The target is a putative fructose-bisphosphate aldolase.

Target sequence: MTLATLTDVLRPALRDGYAVGGLVTLGWEDMRAYVRAAEAEGLPVILQAGPSCRKHTPLPVLGKMFRHLADSVSVPVVAHLDHGYTFDECREALDSGFTSLMFDGSRLGLSENIDQTARIAEMAHAAGISCEGEIGFVGYAEGENSQGTDPAEAVKFAKDSGVDAMAISVGNVHLQQNQEGGLDEARIRAIEAVTDVPLVIHGGSGVPPEQRSALARNSSICKFNIGTELRMVFGQALRAAVAVDPDRFDRVQILSDVEAPIEAAARTALRAIGPAQDTNKG

Starting minibinder sequence: GLSEAERKRALRKMLTPLYERKLELYEAADARAEANADDDDDDDDEFPYQRRHRRRRNGMIGATPAERRMNRIINVIIAILLALLYA

Backbone model:
Amino acid sequence: MTLATLTDVLRPALRDGYAVGGLVTLGWEDMRAYVRAAEAEGLPVILQAGPSCRKHTPLPVLGKMFRHLADSVSVPVVAHLDHGYTFDECREALDSGFTSLMFDGSRLGLSENIDQTARIAEMAHAAGISCEGEIGFVGYAEGENSQGTDPAEAVKFAKDSGVDAMAISVGNVHLQQNQEGGLDEARIRAIEAVTDVPLVIHGGSGVPPEQRSALARNSSICKFNIGTELRMVFGQALRAAVAVDPDRFDRVQILSDVEAPIEAAARTALRAIGPAQDTNKG
Amino acid sequence: GLSEAERKRALRKMLTPLYERKLELYEAADARAEANADDDDDDDDEFPYQRRHRRRRNGMIGATPAERRMNRIINVIIAILLALLYA
């Protein structure tokens, strides 16, 4: 059984100087492509169910899908709830077999964020699984502006929330399609200097590729959430699959055509942040 | 002397209380600012999902002049320690 907790994959990443991909799942085809990519690279992977995913497919079904896929490969696979907003939602994911819970308290004041996150972390740890939290606010392309993580608040959050991983706002933005926004490395250094909690970058698709690879290997950032770039690959592959014949309607054929391009993109993303490639990659 | 790893751990241990002190200054300033703003805490037509407005720390609005000076001194010390840590 290769189902793993977030802690199982991020503590080795912190120790050995690499990062793991938190890959945004929206449907069966990308989930399957991601675990195939991870196995082909010999790397762990984190399957993430965010709000759009769980609105489309119920948490109990997602839990069974993630467990099935984890059992089908020899590499560690994490079943991760992304952006849980309530205790009950996080509890439902736990009951559905998820192995990692992200509680998103980033819109709350510091004390309330810590208190509610700590409650989720305690529940997760009592069940033997992991909790991710967020300090600062990661904004959206074409939406709300970010609120950068204050290192003083990060110290207290890391100390008192009980999280196993801490998402930070350091120039990253959700849903950013271009790769021209850089991360604030000085802020990253200030935060990592005062905690050993693995750091997480949401909005990893918008990070310049060279910076993302370098920070994966030379910082306490152990997880990059990667969604937009893979979703763009899905859209391109889907348009190509139907362009050959506008009368095409076989759902299974159309959807299976998107898997190989997604798998190839996921392999590249995982390899770029994983351990340096001076060893046998199989 | 100390190894490079031991030196780095020592510098990190010096940073933590400095950040904790800054947070104490922030919290004291916020408490004064919120006490002065309680008269405007009416219920109104604000939507519940827009409840982030009270997290602001920039500028230390409720801080005394002495607290502002202390925060600036702490910032300089932190900058020096980070420079030593990542040199």

Nothing here is measured in a lab: all structures and outcomes are computed predictions.

The first step is Y26K/L82V. Binder Y26, in helix 1, lies against target D150 and hydrogen-bonds to it, while binder L82, in helix 3, rests on target A190. Built from the starting design, this variant is predicted to be a far weaker binder and is dropped. It cannot be placed reliably on the target, so its contacts are unknown. Losing the tyrosine, shortening the leucine or both could be responsible.

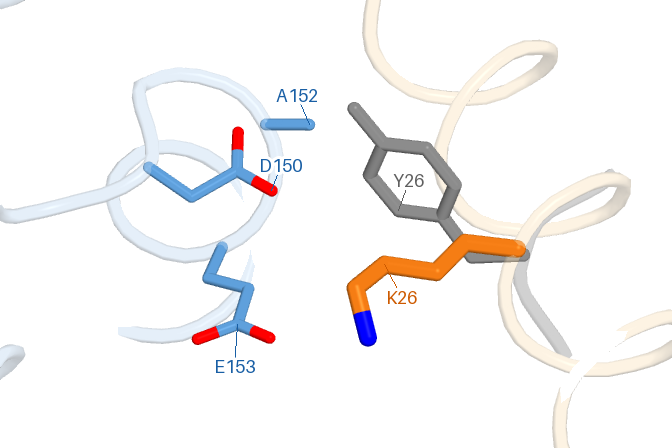
Y26K beside target D150, A152 and E153, with the old side chain gray, the new one orange and target residues blue. In every panel, a dashed line is a polar contact in that particular model; the text counts only contacts that most of the models share.

K22Q replaces a helix 1 lysine that only grazes target A152. Grafting it onto the starting design improves the predicted grip, and the variant becomes the running best. The glutamine brushes target D150 and A152, and binder H53 now meets target R107. These small changes do not clearly explain the gain.

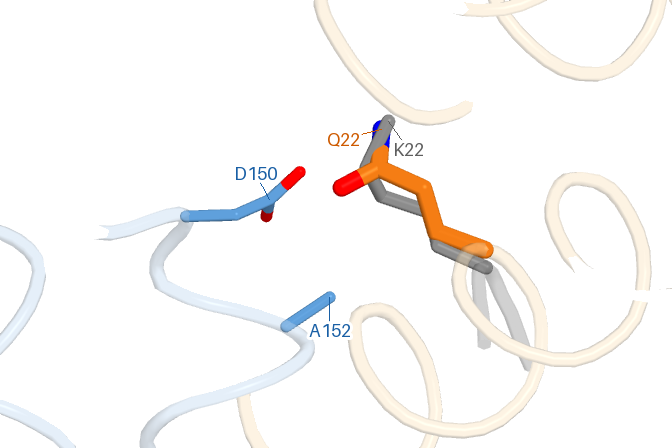
K22Q beside target D150 and A152.

V76A trims a helix 3 residue with no lasting target contact. Predicted recognition of the target is intact, and the substitution is not kept. The alanine makes no steady contact either, which probably explains the tolerance.

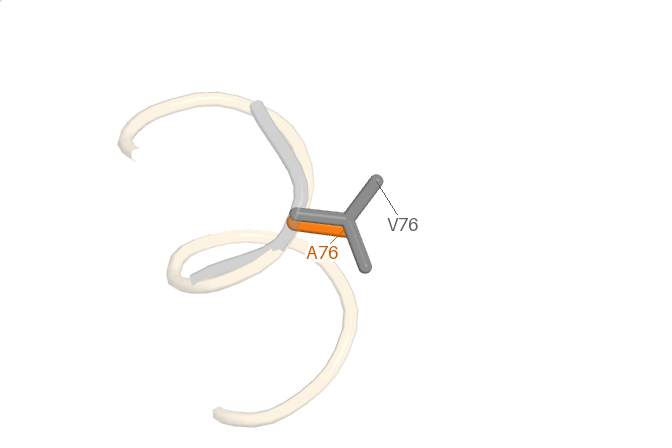
V76A, with no target residue close enough to draw.

M60G removes a loop side chain that does not engage the target. The variant shows essentially unchanged predicted binding, so the running best stays. The glycine is also uninvolved, but the pose shifts: binder F47 takes over from H53 against target R107, and binder Y49 meets target Q147. These gains and losses may offset each other.

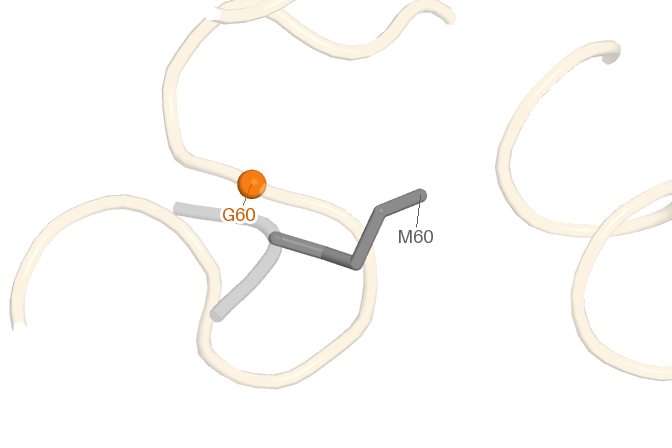
M60G, with no target residue nearby.

L23M changes a helix 1 leucine that sits against target L110 and K156. Built from the running best, the variant is predicted to be neither stronger nor weaker and is set aside. In a shifted pose, the methionine keeps target L110 and trades K156 for A152 and E153, while binder H53 leaves target R107. Either hydrophobic side chain seems able to cover this patch.

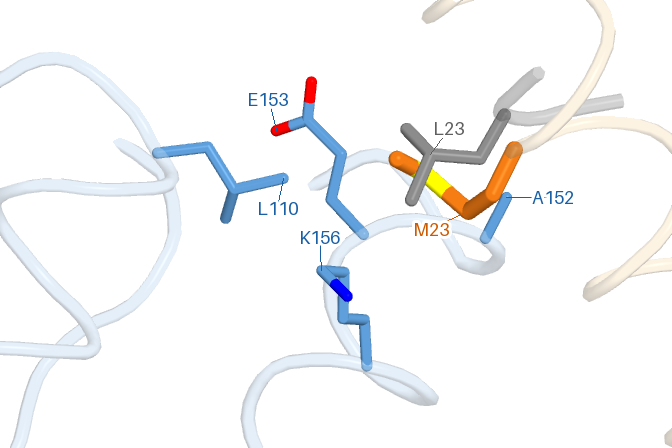
L23M among target L110, A152, E153 and K156.

Y49E puts an acid in place of a helix 2 tyrosine that has no stable contact in the running best. The graft leaves the modelled grip about the same and is not retained. The glutamate only skims target R107, probably too loosely for a useful salt bridge, and binder H53 loses its contact with that arginine.

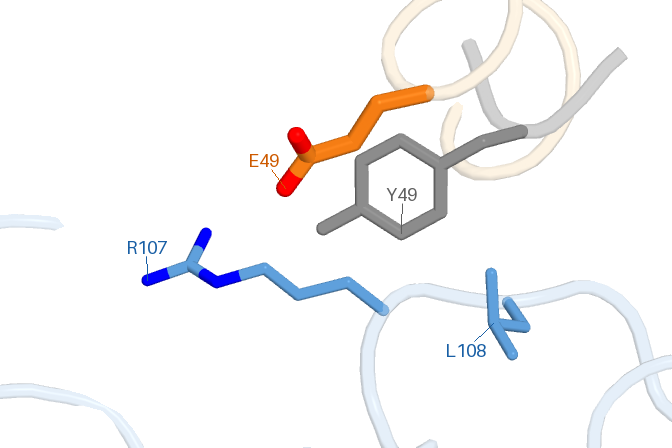
Y49E near target R107 and L108.

Y19D replaces the helix 1 tyrosine nestled against target P151, A152, V155 and V194. Predicted recognition is far poorer, and the tyrosine stays. No reliable bound pose emerges. The likely reason is that a short, charged aspartate cannot cover this nonpolar patch and is costly to take out of water.

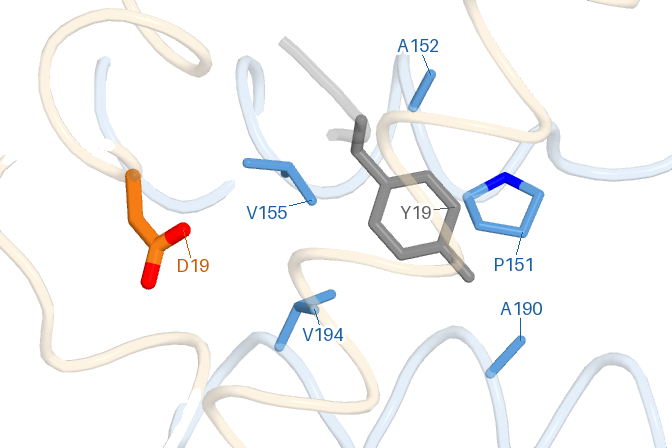
Y19D laid onto the earlier design's pose, with target P151, A152, V155, A190 and V194.

L82Y enlarges the helix 3 residue resting on target A190. The variant shows poorer predicted binding and is discarded. The tyrosine still reaches A190, but the pose moves: binder L85 leaves target A193, binder Y86 loses its hydrogen bond to the backbone of target R189, and binder H53 leaves target R107. The bulkier ring may lever the end of helix 3 away.

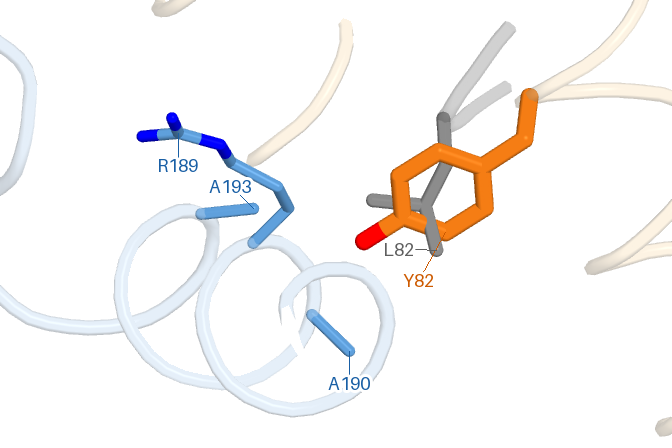
L82Y beside target R189, A190 and A193.

D30V/E67Q removes negative charges from helices 1 and 3, at positions without persistent target contacts. Made from the running best, it is predicted to be the weaker binder and is dropped. Neither new residue engages the target, yet binder R12 no longer lies against target A193, nor binder H53 against target R107. The effect appears indirect and cannot be assigned to either substitution.

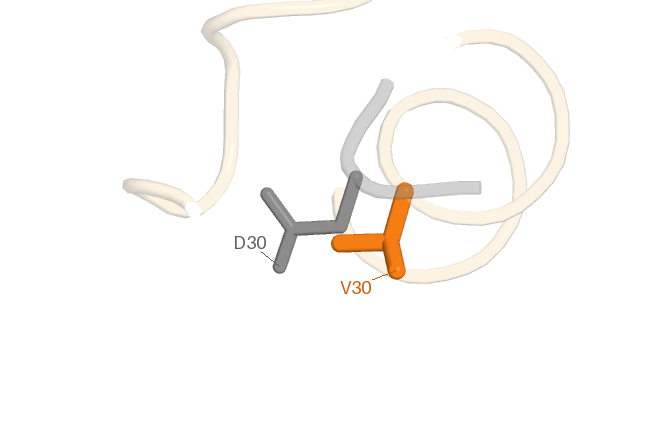
D30V, with no target residue within drawing range.

L15F/E27A alters helix 1, where L15 leans on target V194 and E27 lightly touches target L110. Grafting the pair onto the running best loosens the predicted grip, so neither is kept. The phenylalanine spans target A193 and V194, and the alanine has no steady partner. As the pose shifts, binder Y19 hydrogen-bonds to the backbone of target A190, and binder L23 moves from target L110 to A152 and E153. Binder Y86 loses its bond to the target R189 backbone, and binder H53 leaves target R107. The larger ring may displace the helix, but E27A could also contribute.

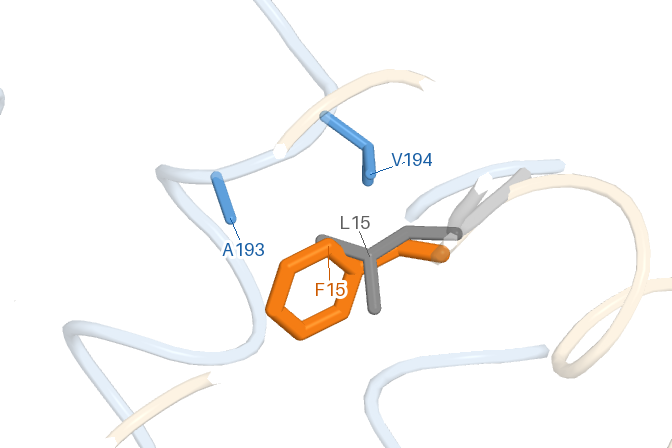
L15F beside target A193 and V194.

R56H replaces a helix 2 arginine that forms a salt bridge with target E153 and hydrogen-bonds to target Q147 and the S106 backbone. Computed recognition is intact, and the running best is unchanged. The histidine keeps only a faint contact with E153. The arginine's polar bonds may therefore add little, perhaps because water competes for the same partners.

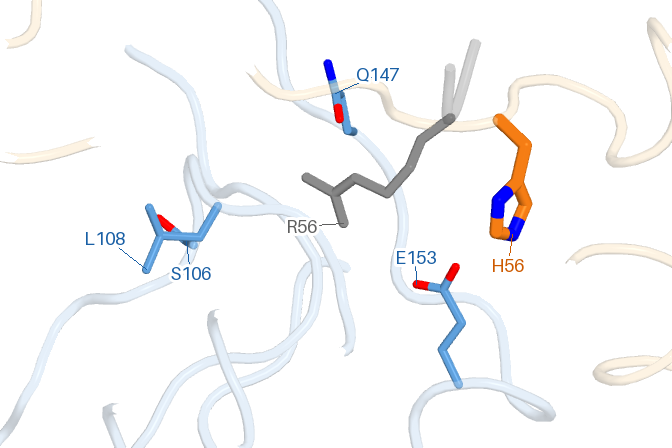
R56H near target S106, L108, Q147 and E153.

I61P/V76A combines a loop proline with the helix 3 alanine tried earlier, and neither old residue has a regular target contact. The variant shows better predicted binding and becomes the running best. Both new residues stay out of the interface, but the pose changes. Binder F47 settles on target R107 and F137, binder Y49 meets target G136, and binder H53 leaves R107. Since V76A alone is neutral, the proline probably matters, alone or with the alanine, perhaps by restricting the loop that follows helix 2.

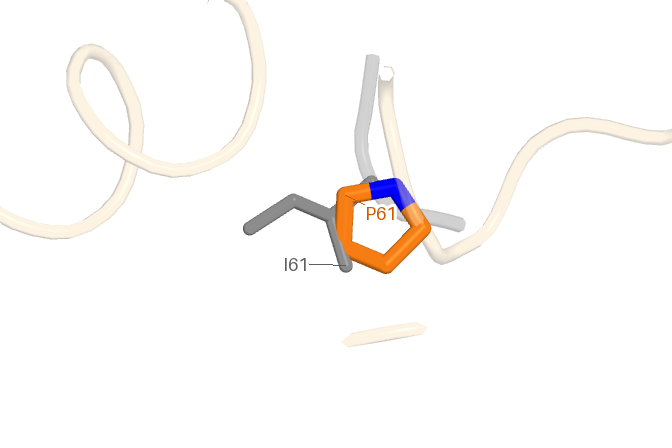
I61P, with no target residue close by.

R12V shortens a helix 1 arginine that lies on target A193, hydrogen-bonds to the backbone of target E192 and A193, and pairs with target D196. Built from the running best, it is predicted to be much the weaker binder and is rejected. The valine scarcely reaches A193. The pose shifts, and although binder Y26 regains its hold on target D150, binder F47 and Y49 lose their new contacts. Valine probably lacks the reach, charge and hydrogen-bond donors that suit the end of this target helix.

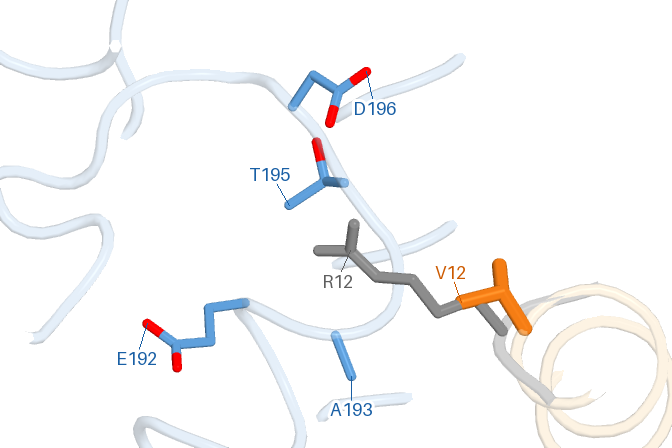
R12V near target E192, A193, T195 and D196.

N58P adds another proline to the loop after helix 2, replacing an asparagine with no lasting target contact. This graft loosens the expected grip and is not carried forward. The proline does not engage the target, but the binder shifts, taking its F47 off target R107 and F137 and its Y49 off target G136. Proline here may force a backbone shape that misplaces helix 2.

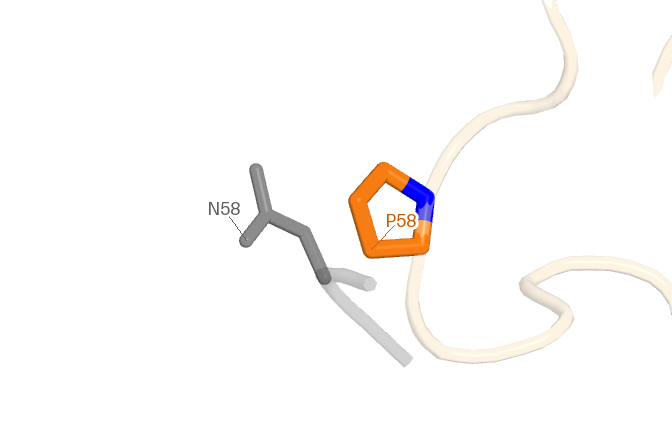
N58P, with no target residue near enough to show.

D38T changes an aspartate in the binder's acidic loop, where it has no steady target partner. Predicted recognition is better, and the variant becomes the running best. The threonine has no partner either, so the contacts do not explain the gain. Reduced repulsion within the loop is one possibility.

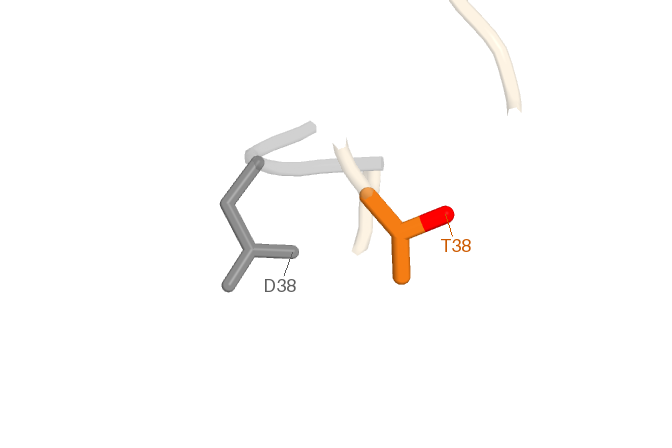
D38T, with no target residue in range.

Y26M/M60G replaces the helix 1 tyrosine, which now just brushes target D150 and A152, and the loop methionine, which has no stable contact. The variant shows far poorer predicted binding and is dropped. Binder M26 brushes the same residues, and G60 remains uninvolved. Binder Y49 trades its packing and hydrogen bond with target E153 for contact with target F137, while target Q147 gains binder Q50 but loses its hydrogen bond to binder R57. The earlier tolerance of M60G points toward Y26M, but glycine may behave differently now that it adjoins P61.

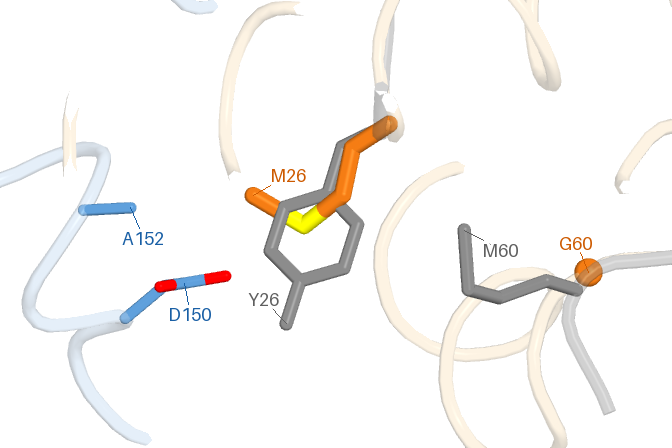
Y26M/M60G, with target D150 and A152.

The overall best carries K22Q/D38T/I61P/V76A. It has a confidently modelled interface and is predicted to bind far better than the starting design.

Final sequence: GLSEAERKRALRKMLTPLYERQLELYEAADARAEANATDDDDDDDEFPYQRRHRRRRNGMPGATPAERRMNRIINAIIAILLALLYA

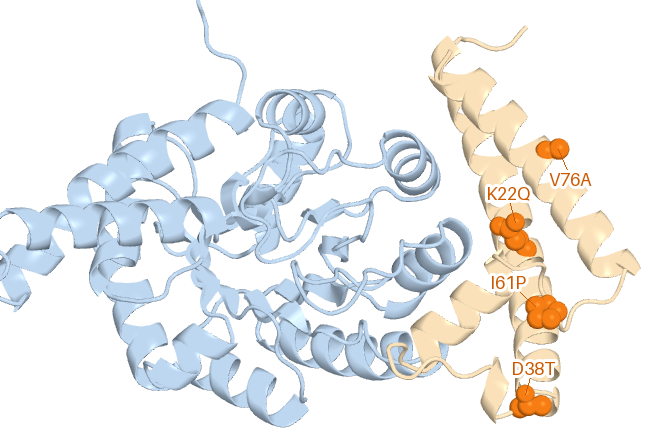
The whole final complex, with the target pale blue, the binder pale orange and side chains that differ from the start as orange spheres.

The predictions favor a binder that covers the target's nonpolar helical surface. In helix 1, that means a large ring like Y19 over target P151, A152, V155 and V194, leucine at 15, and leucine or methionine at 23 against target L110. A long, basic residue at 12 is favored near target A193 and D196, although only its packing on A193 persists in the final model. Binder E20 pairs with target K159 but is untested. In helix 3, L82 suits target A190 better than tyrosine does, with binder L85 on target A193 and binder Y86 on target R189 and E192.

A second patch uses binder aromatics F47 and Y49 against the target loops around R107, G136 and F137. Binder Q50, H53, R56 and R57 add polar bonds to target N145, Q147, D150 and E153, though histidine is tolerated at 56 in an earlier design.

The predictions disfavor a short acid at binder position 19, valine at 12, a bulky ring at 82 and proline at 58. Y26 is best kept, since both variants that replace it fare far worse, though each carries a second substitution. The retained substitutions all lie at the rim of the interface or outside it, so the predictions favor preserving the main contacts while varying their surroundings, including the binder's loops.